# Swapping side chains on a minibinder for a bacterial MaoC-like protein

The target was a bacterial MaoC-like domain-containing protein, possibly just one domain of it. The site was an exposed β-strand together with the neighboring loops and helices.

Target sequence: MNLYFEDFEVGEKFSTPGRSIFNTDIVNFVGLTGMYEDLFCNLEYIEKASAFKKRIVPGALTLSVSVGLFSRTCWFDKTGLALTGFRKINFINPLVPGDTIRNECEVIGKQESERRDGGILTLQVIVKNQRDEDIVSYQTLGLMAKRG

Starting minibinder, 94 residues: MSRRRRSTPEQRRIIRVGERLLKKLKGFNVEVEEDDDKSADYSIKITIESGDGEVSFNVKFGEEDLKSDEAIADVIKQYMAYVFGSVFPDPLNS

Computed backbone of the complex, before any changes:
Amino acid sequence: MNLYFEDFEVGEKFSTPGRSIFNTDIVNFVGLTGMYEDLFCNLEYIEKASAFKKRIVPGALTLSVSVGLFSRTCWFDKTGLALTGFRKINFINPLVPGDTIRNECEVIGKQESERRDGGILTLQVIVKNQRDEDIVSYQTLGLMAKRG
Amino acid sequence: MSRRRRSTPEQRRIIRVGERLLKKLKGFNVEVEEDDDKSADYSIKITIESGDGEVSFNVKFGEEDLKSDEAIADVIKQYMAYVFGSVFPDPLNS
Repeated sequence: MNLYFEDFEVGEKFSTPGRSIFNTDIVNFVGLTGMYEDLFCNLEYIEKASAFKKRIVPGALTLSVSVGLFSRTCWFDKTGLALTGFRKINFINPLVPGDTIRNECEVIGKQESERRDGGILTLQVIVKNQRDEDIVSYQTLGLMAKRG
Repeated sequence: MSRRRRSTPEQRRIIRVGERLLKKLKGFNVEVEEDDDKSADYSIKITIESGDGEVSFNVKFGEEDLKSDEAIADVIKQYMAYVFGSVFPDPLNS
């Protein structure tokens, strides 16, 4: 069921479904973006020189998958008009292949839009892994349709 | 009046190296501060701001990473690559 601007209240919390991230996701993302860093692609470098000591998921891939998890809900279908910004992005812990993430979200702000018959919804998002560790946190600003 | 607990010499050194490395980022405000993370020997939080934008990340160090200022800087650069997906030019080599 899709939700409108009026359906959200400050303090409301919700979660997305989870998704696992594998080596294939890293390979595809690096190939797509050209992000051929030794940190992501060179196992000899990873073993000998990497501060992470393991192959890690690029931070941008984690953020992209997190944003994509909102599409696994029906809440914003046709009512999420635009993602207008990200704020306060904090990369807390990296992921490794085989990890599963989900979004834990809280509505932290609502503002009427003066230019449109809609409103700005601000969400605090905390990306968590399968061990309930914080991975990335960020805030989204989304333009939402109103009813009617 | 009690005072705030002081940073260790190691934490101060890590912060100093981070500040020196990252002040070469023209057009950005950069903050390097202690982070209280029980899972690491030393931890800092780096915050990079420009206008309305803000990105931060936590950087963890083990004792072996403090063997030189270059080793400290190298850890920070690896975290930058993890966050931003590219290697910054190395300002310590210029």

Binder strand 3 paired with the target backbone at I89 and F91, while binder helix 3 lay against the target's A49 to F52 stretch and reached G59. Every structure and binding effect here came from computation, with no experiment behind it. All swaps were in the binder, and each mutant was built on and compared with the working design, meaning the best one up to that point.

## The paired strand and its neighbors

The first mutant was K45E/V55A/S86G. V55 had packed against target I89 and F91, while K45 and S86 only grazed target N90 and E37, respectively. Predicted affinity worsened sharply, and no reliable bound structure emerged. Trimming valine to alanine may have removed hydrophobic support for the strand pairing, though the swaps were not separated.

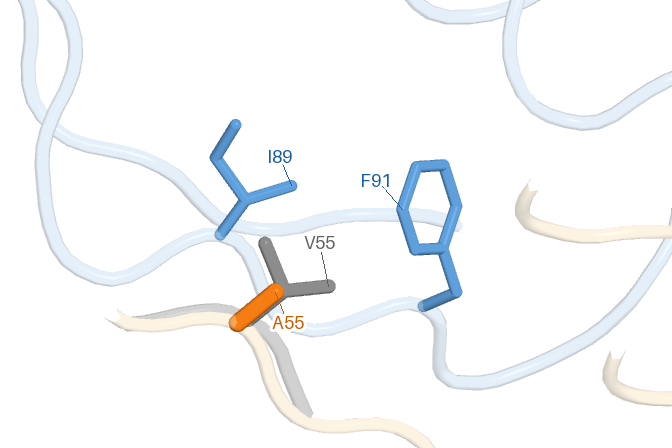
V55A beside target I89 and F91, with the old side chain in gray, the new one in orange and target residues in blue. These views use one predicted model apiece and draw its polar contacts as dashes; the text goes by what most predictions agree on, which may be fewer bonds.

In E54L/V55T/Y82M, V55 changed along with E54, whose backbone paired with target I89. Y82 had nestled among target F52, I56, P58, G59, F91 and P94, hydrogen bonding to the backbone at G59 and N93. This variant was predicted to bind far worse and could not be placed with confidence. Losing such a well-connected ring was a plausible cause, as was putting a polar threonine on a hydrophobic patch.

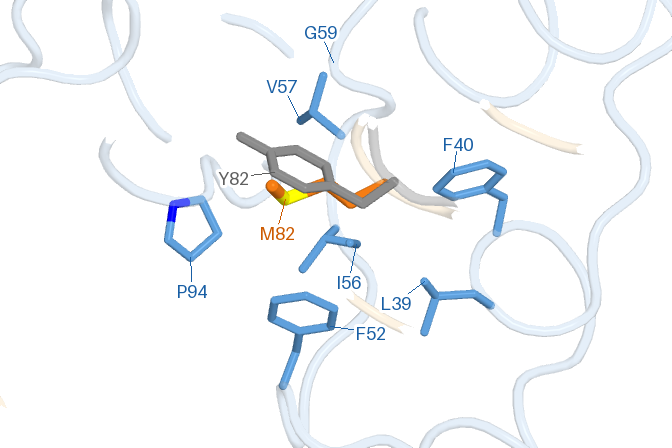
Y82M among target L39, F40, F52, I56, V57, G59 and P94.

G53V changed a strand 3 residue that had no lasting contact with the target. The model estimated that binding stayed about the same. Valine made no lasting contact either, and the mutant was set aside.

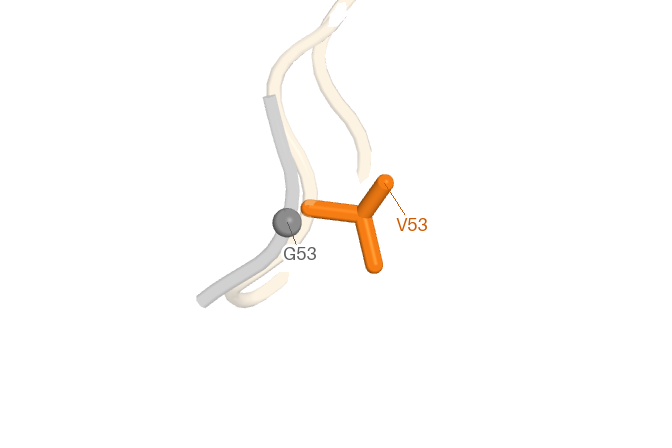
G53V, with no target residue near enough to draw.

F57H replaced a ring that had rested on target F91. Predicted affinity fell relative to the working design, and the binding mode became uncertain. Histidine is aromatic but much more polar, so this spot probably preferred a nonpolar side chain.

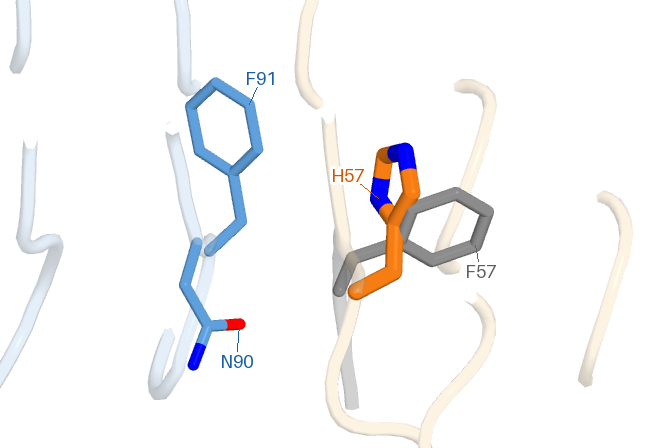
F57H next to target N90 and F91.

## Helix 3 and the middle of strand 3

Next came A81V, where the helix 3 alanine had only just reached target L39 and F40. Computed affinity improved. Valine packed against both residues and against target E37, so its extra methyl groups likely filled space that alanine had left empty. A81V became the working design.

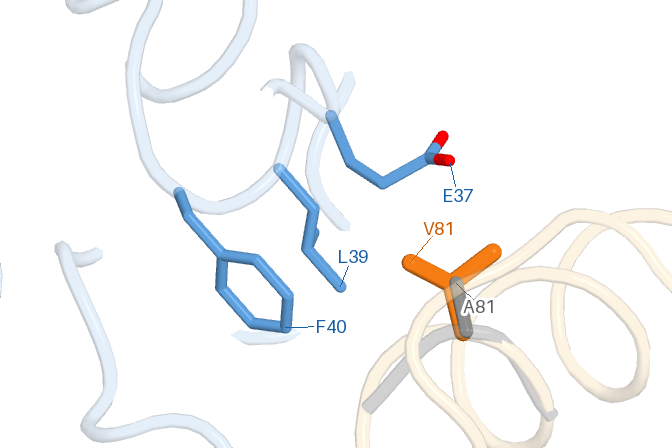
A81V facing target E37, L39 and F40.

F57M/N58K changed the ring lying on target F91 and the adjacent asparagine, whose backbone paired with that same residue. The variant was predicted to bind better. M57 only brushed target N90 and F91, while K58 kept the pairing and added packing on target I92. Elsewhere, binder E64 gained a salt bridge to target K53. Methionine stayed nonpolar and lysine's long stem suited an isoleucine neighbor, but neither swap could be credited alone. Both were carried forward.

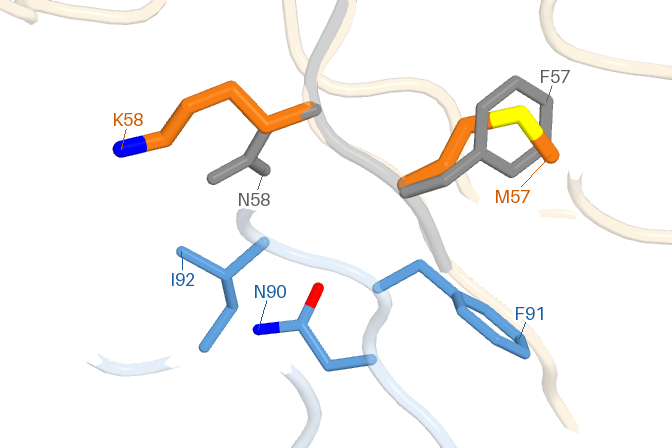
F57M and N58K along target N90, F91 and I92.

E54L/S56E/K58R altered the residues whose backbones paired with target I89 and F91. S56 had also hydrogen bonded to target N90, and K58 had leaned on target I92. The model estimated a large loss of binding. The pairing survived and R58 still packed on I92, but E56 merely rested against N90. The missing hydrogen bond may have contributed, and an intact backbone pairing was evidently not enough.

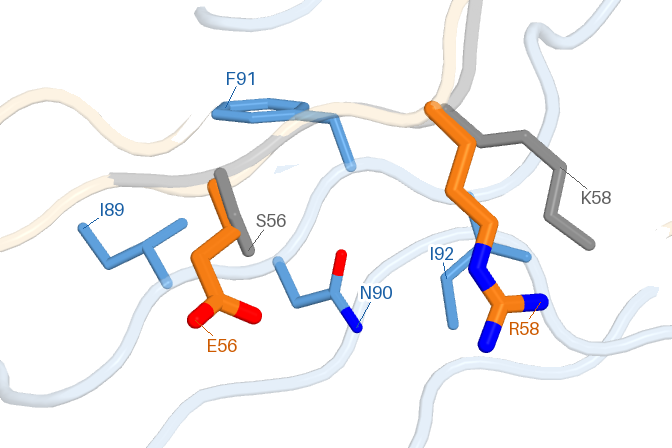
S56E and K58R opposite target I89, N90, F91 and I92.

In K58G/Q78M, the lysine on target I92 changed along with Q78, which had hydrogen bonded to the target backbone at A49 and A51 and packed on S50 and A51. Expected affinity dropped below the working design's. G58 kept its backbone pairing but lost I92, and M78 kept the packing without the hydrogen bonds. Either loss could have mattered, since glycine has no side chain to pack and methionine has no amide to donate hydrogen bonds.

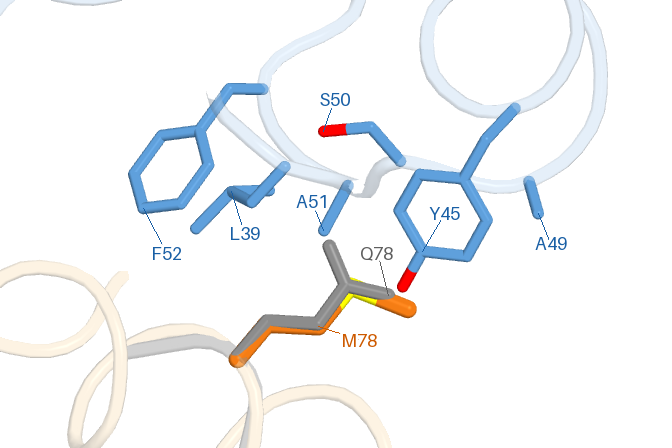
Q78M near target L39, Y45, A49, S50, A51 and F52.

Q78K/Y82F changed the helix 3 residues that hydrogen bonded to the target backbone, Q78 at A49 and A51 and Y82 at G59 and N93. Modelled affinity worsened greatly, with no dependable complex to inspect. Phenylalanine kept the ring but lacked the hydroxyl that presumably reached N93, and lysine put a charge where a neutral amide had fitted. Either might have been responsible.

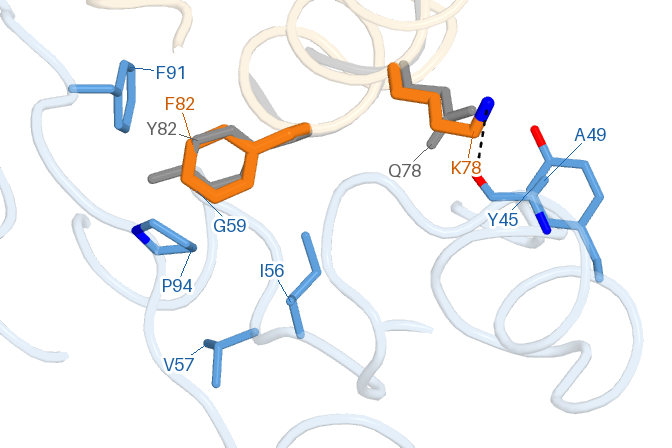
Q78K and Y82F with target Y45, A49, I56, V57, G59, F91 and P94.

## Around the rim and along helix 3

D74E lengthened a helix 3 residue that had made no steady contact with the target. The variant was predicted to bind about as well. Glutamate just reached target Y45, apparently too lightly to matter, and the working design kept D74.

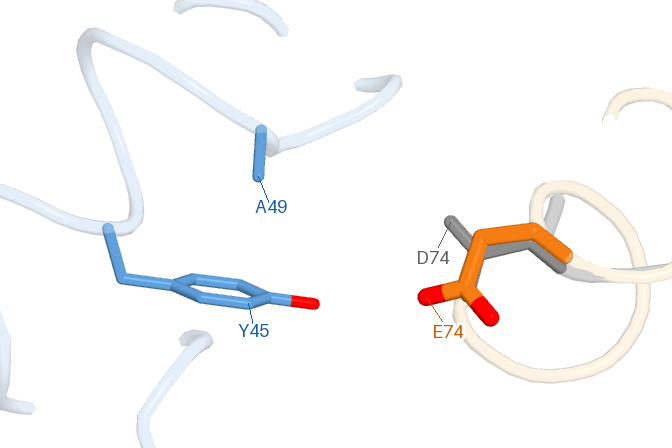
D74E near target Y45 and A49.

E54D/M57I/V75A involved the backbone partner of target I89, the methionine skimming target N90 and F91, and a valine packed on target A51. The model estimated that it weakened binding. D54 still paired, I57 grazed only F91, and A75 hardly reached A51. Binder S86 gained a backbone hydrogen bond to target E37, but the E64 salt bridge, V81's packing on target F40 and Y82's bond to target N93 all disappeared. Such scattered changes suggested that the binder had shifted slightly.

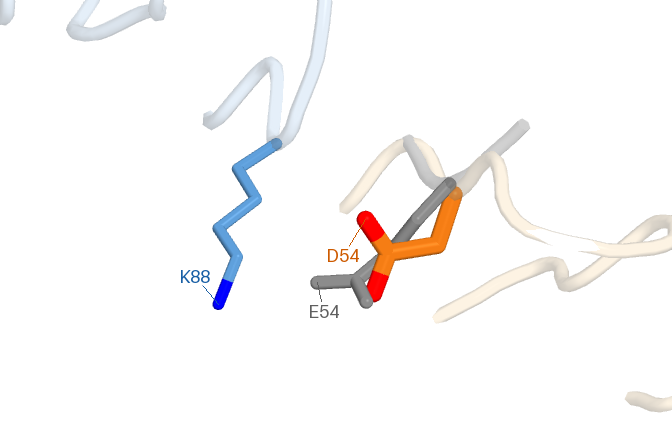
E54D beside target K88.

R3K/K60P paired a loop residue that had no steady target contact with the strand 3 lysine that hydrogen bonded to target N93. Predicted affinity fell against the working design. Neither new residue engaged the target. Proline was the likelier cause, because it gave up the N93 bond and has no backbone NH to support a strand.

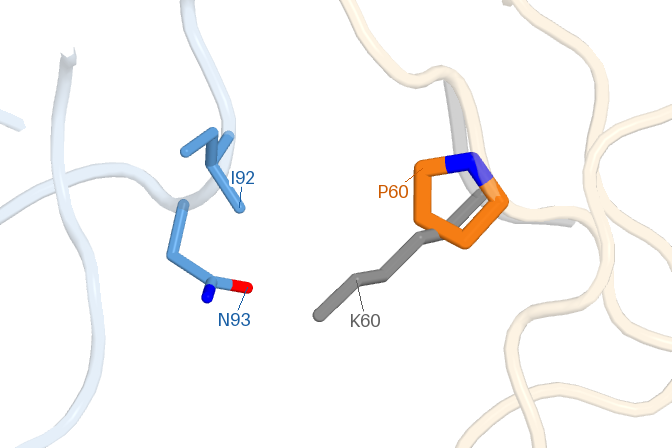
K60P near target I92 and N93.

The K58Q/Q78M/Y82I mutant changed the lysine on target I92, the glutamine bonded to target A49 and A51, and the tyrosine set among target F52, I56, F91 and P94. Computed affinity worsened severely, and no convincing bound arrangement was found. Isoleucine could supply neither tyrosine's flat ring nor its hydroxyl, which fitted the other Y82 mutants, although each carried additional swaps.

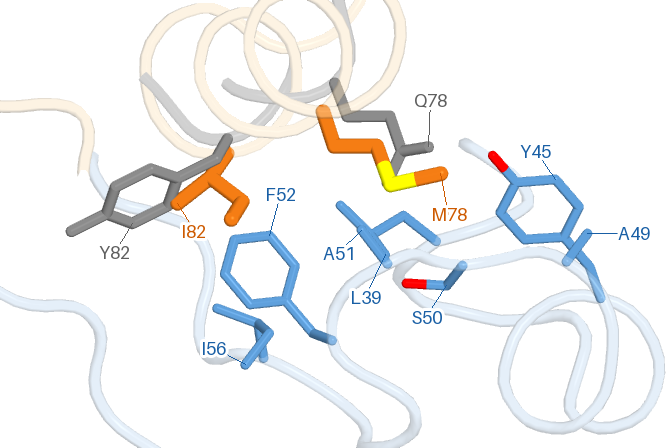
Q78M and Y82I with target L39, Y45, A49, S50, A51, F52 and I56.

## Helix 4 and the surfaces near target F91

In K26T/S86G/P89K, neither K26 nor P89 had held a contact with the target, and S86 had only skimmed target E37. This variant was predicted to bind better. T26 remained uninvolved, but G86 made a backbone hydrogen bond to E37 and K89 formed a salt bridge with it. Glycine may have let the backbone approach while lysine supplied the opposite charge. S86G had also been in the first mutant, so its companions apparently mattered. All three swaps joined the working design.

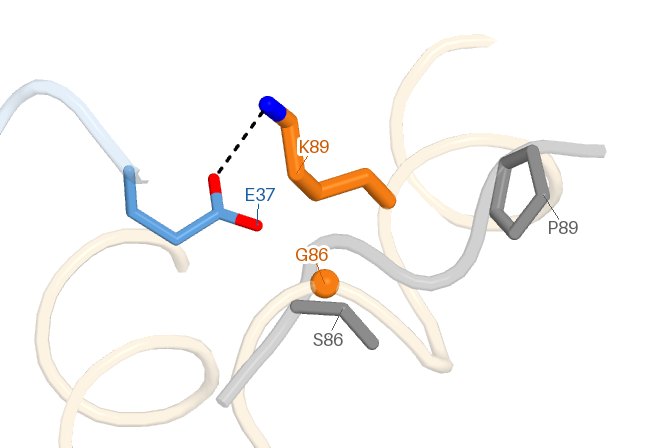
S86G and P89K beside target E37.

K58W replaced the lysine that paired with target F91 and packed on target I92. The model estimated that binding diminished greatly. Tryptophan kept both interactions, yet binder G86 lost its hydrogen bond to target E37. The bulky ring may have nudged the binder out of position, but the contacts did not fully explain so large a drop.

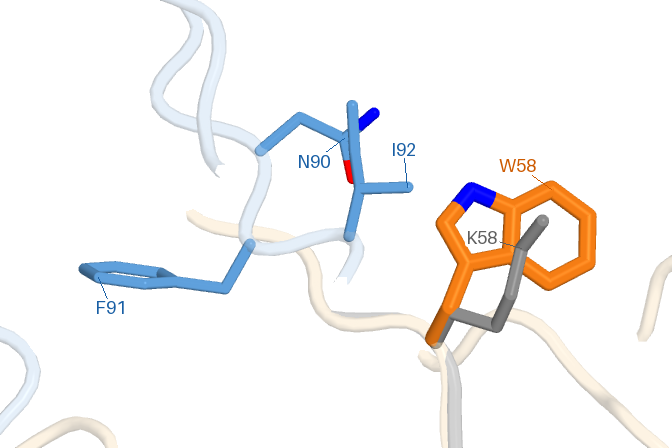
K58W over target N90, F91 and I92.

E31S/Y79W combined a strand 1 residue that had no lasting target contact with the tyrosine resting on target F52. Expected affinity stayed level with the working design's. S31 remained clear of the target, W79 still packed on F52, and binder K60 moved its hydrogen bond from target N93 to the backbone of target I92. Either aromatic ring seemed adequate, and the mutant was not kept.

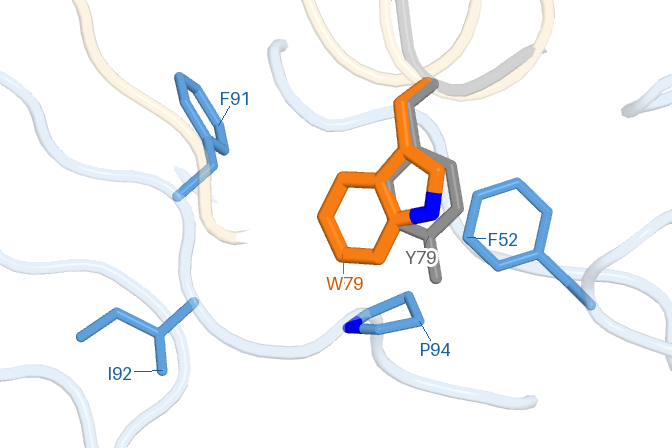
Y79W with target F52, F91, I92 and P94.

S56W/V81D/G85W changed the serine that paired with target I89 and F91 and bonded to N90, the valine on target E37, L39 and F40, and a glycine grazing target M35 and E37. Predicted affinity worsened drastically, leaving no trustworthy complex. Aspartate would have put a negative charge beside both hydrophobic residues and a glutamate, and either tryptophan could have crowded the interface.

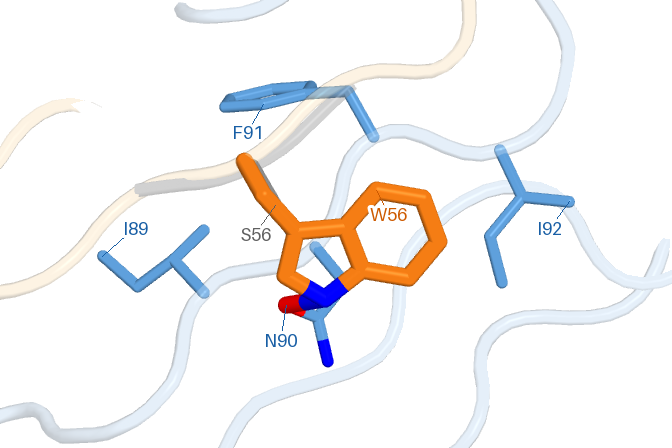
S56W opposite target I89, N90, F91 and I92.

## What the interface asked for

The best design overall was K26T/F57M/N58K/A81V/S86G/P89K. It was predicted to bind far better than the starting design, with a confidently modelled interface.

Final sequence: MSRRRRSTPEQRRIIRVGERLLKKLTGFNVEVEEDDDKSADYSIKITIESGDGEVSMKVKFGEEDLKSDEAIADVIKQYMVYVFGGVFKDPLNS

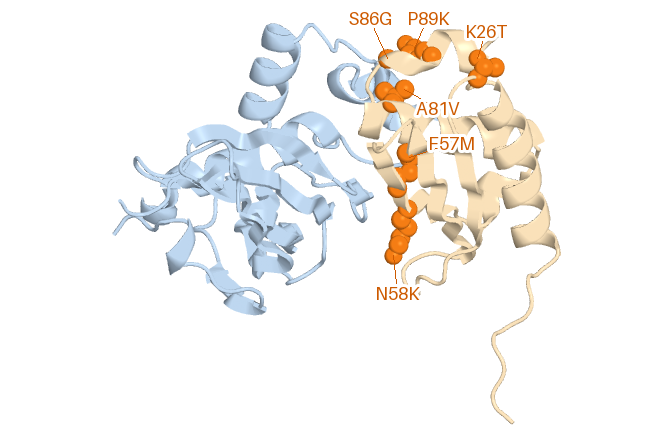
The whole final complex, with the target in pale blue, the binder in pale orange and the side chains that differ from the start as orange spheres.

The predictions favored a binder strand paired with target I89 and F91 through positions 54, 56 and 58. Along it, they favored a hydrophobic V55 on target F91, a small polar S56 for target N90, a nonpolar residue at 57, and lysines at 58 and 60 for target I92 and N93.

On helix 3, they favored Y82 with both ring and hydroxyl, Q78 with its amide facing the target backbone, and an aromatic residue at 79 on target F52. Valines suited 75 and 81, with V83 also packing on target F91. Target E37 was best met by G86 and a positive K89. Only V81 was isolated as a gain, so the other preferences rested mostly on combined swaps and modelled contacts.

The clearest things to avoid were histidine at 57 and tryptophan at 58, each unfavorable on its own in the predictions. With less certainty, they also argued against replacing V55, Q78 or Y82, putting proline at 60, adding bulk at 56 or 85, or placing an acid at 81.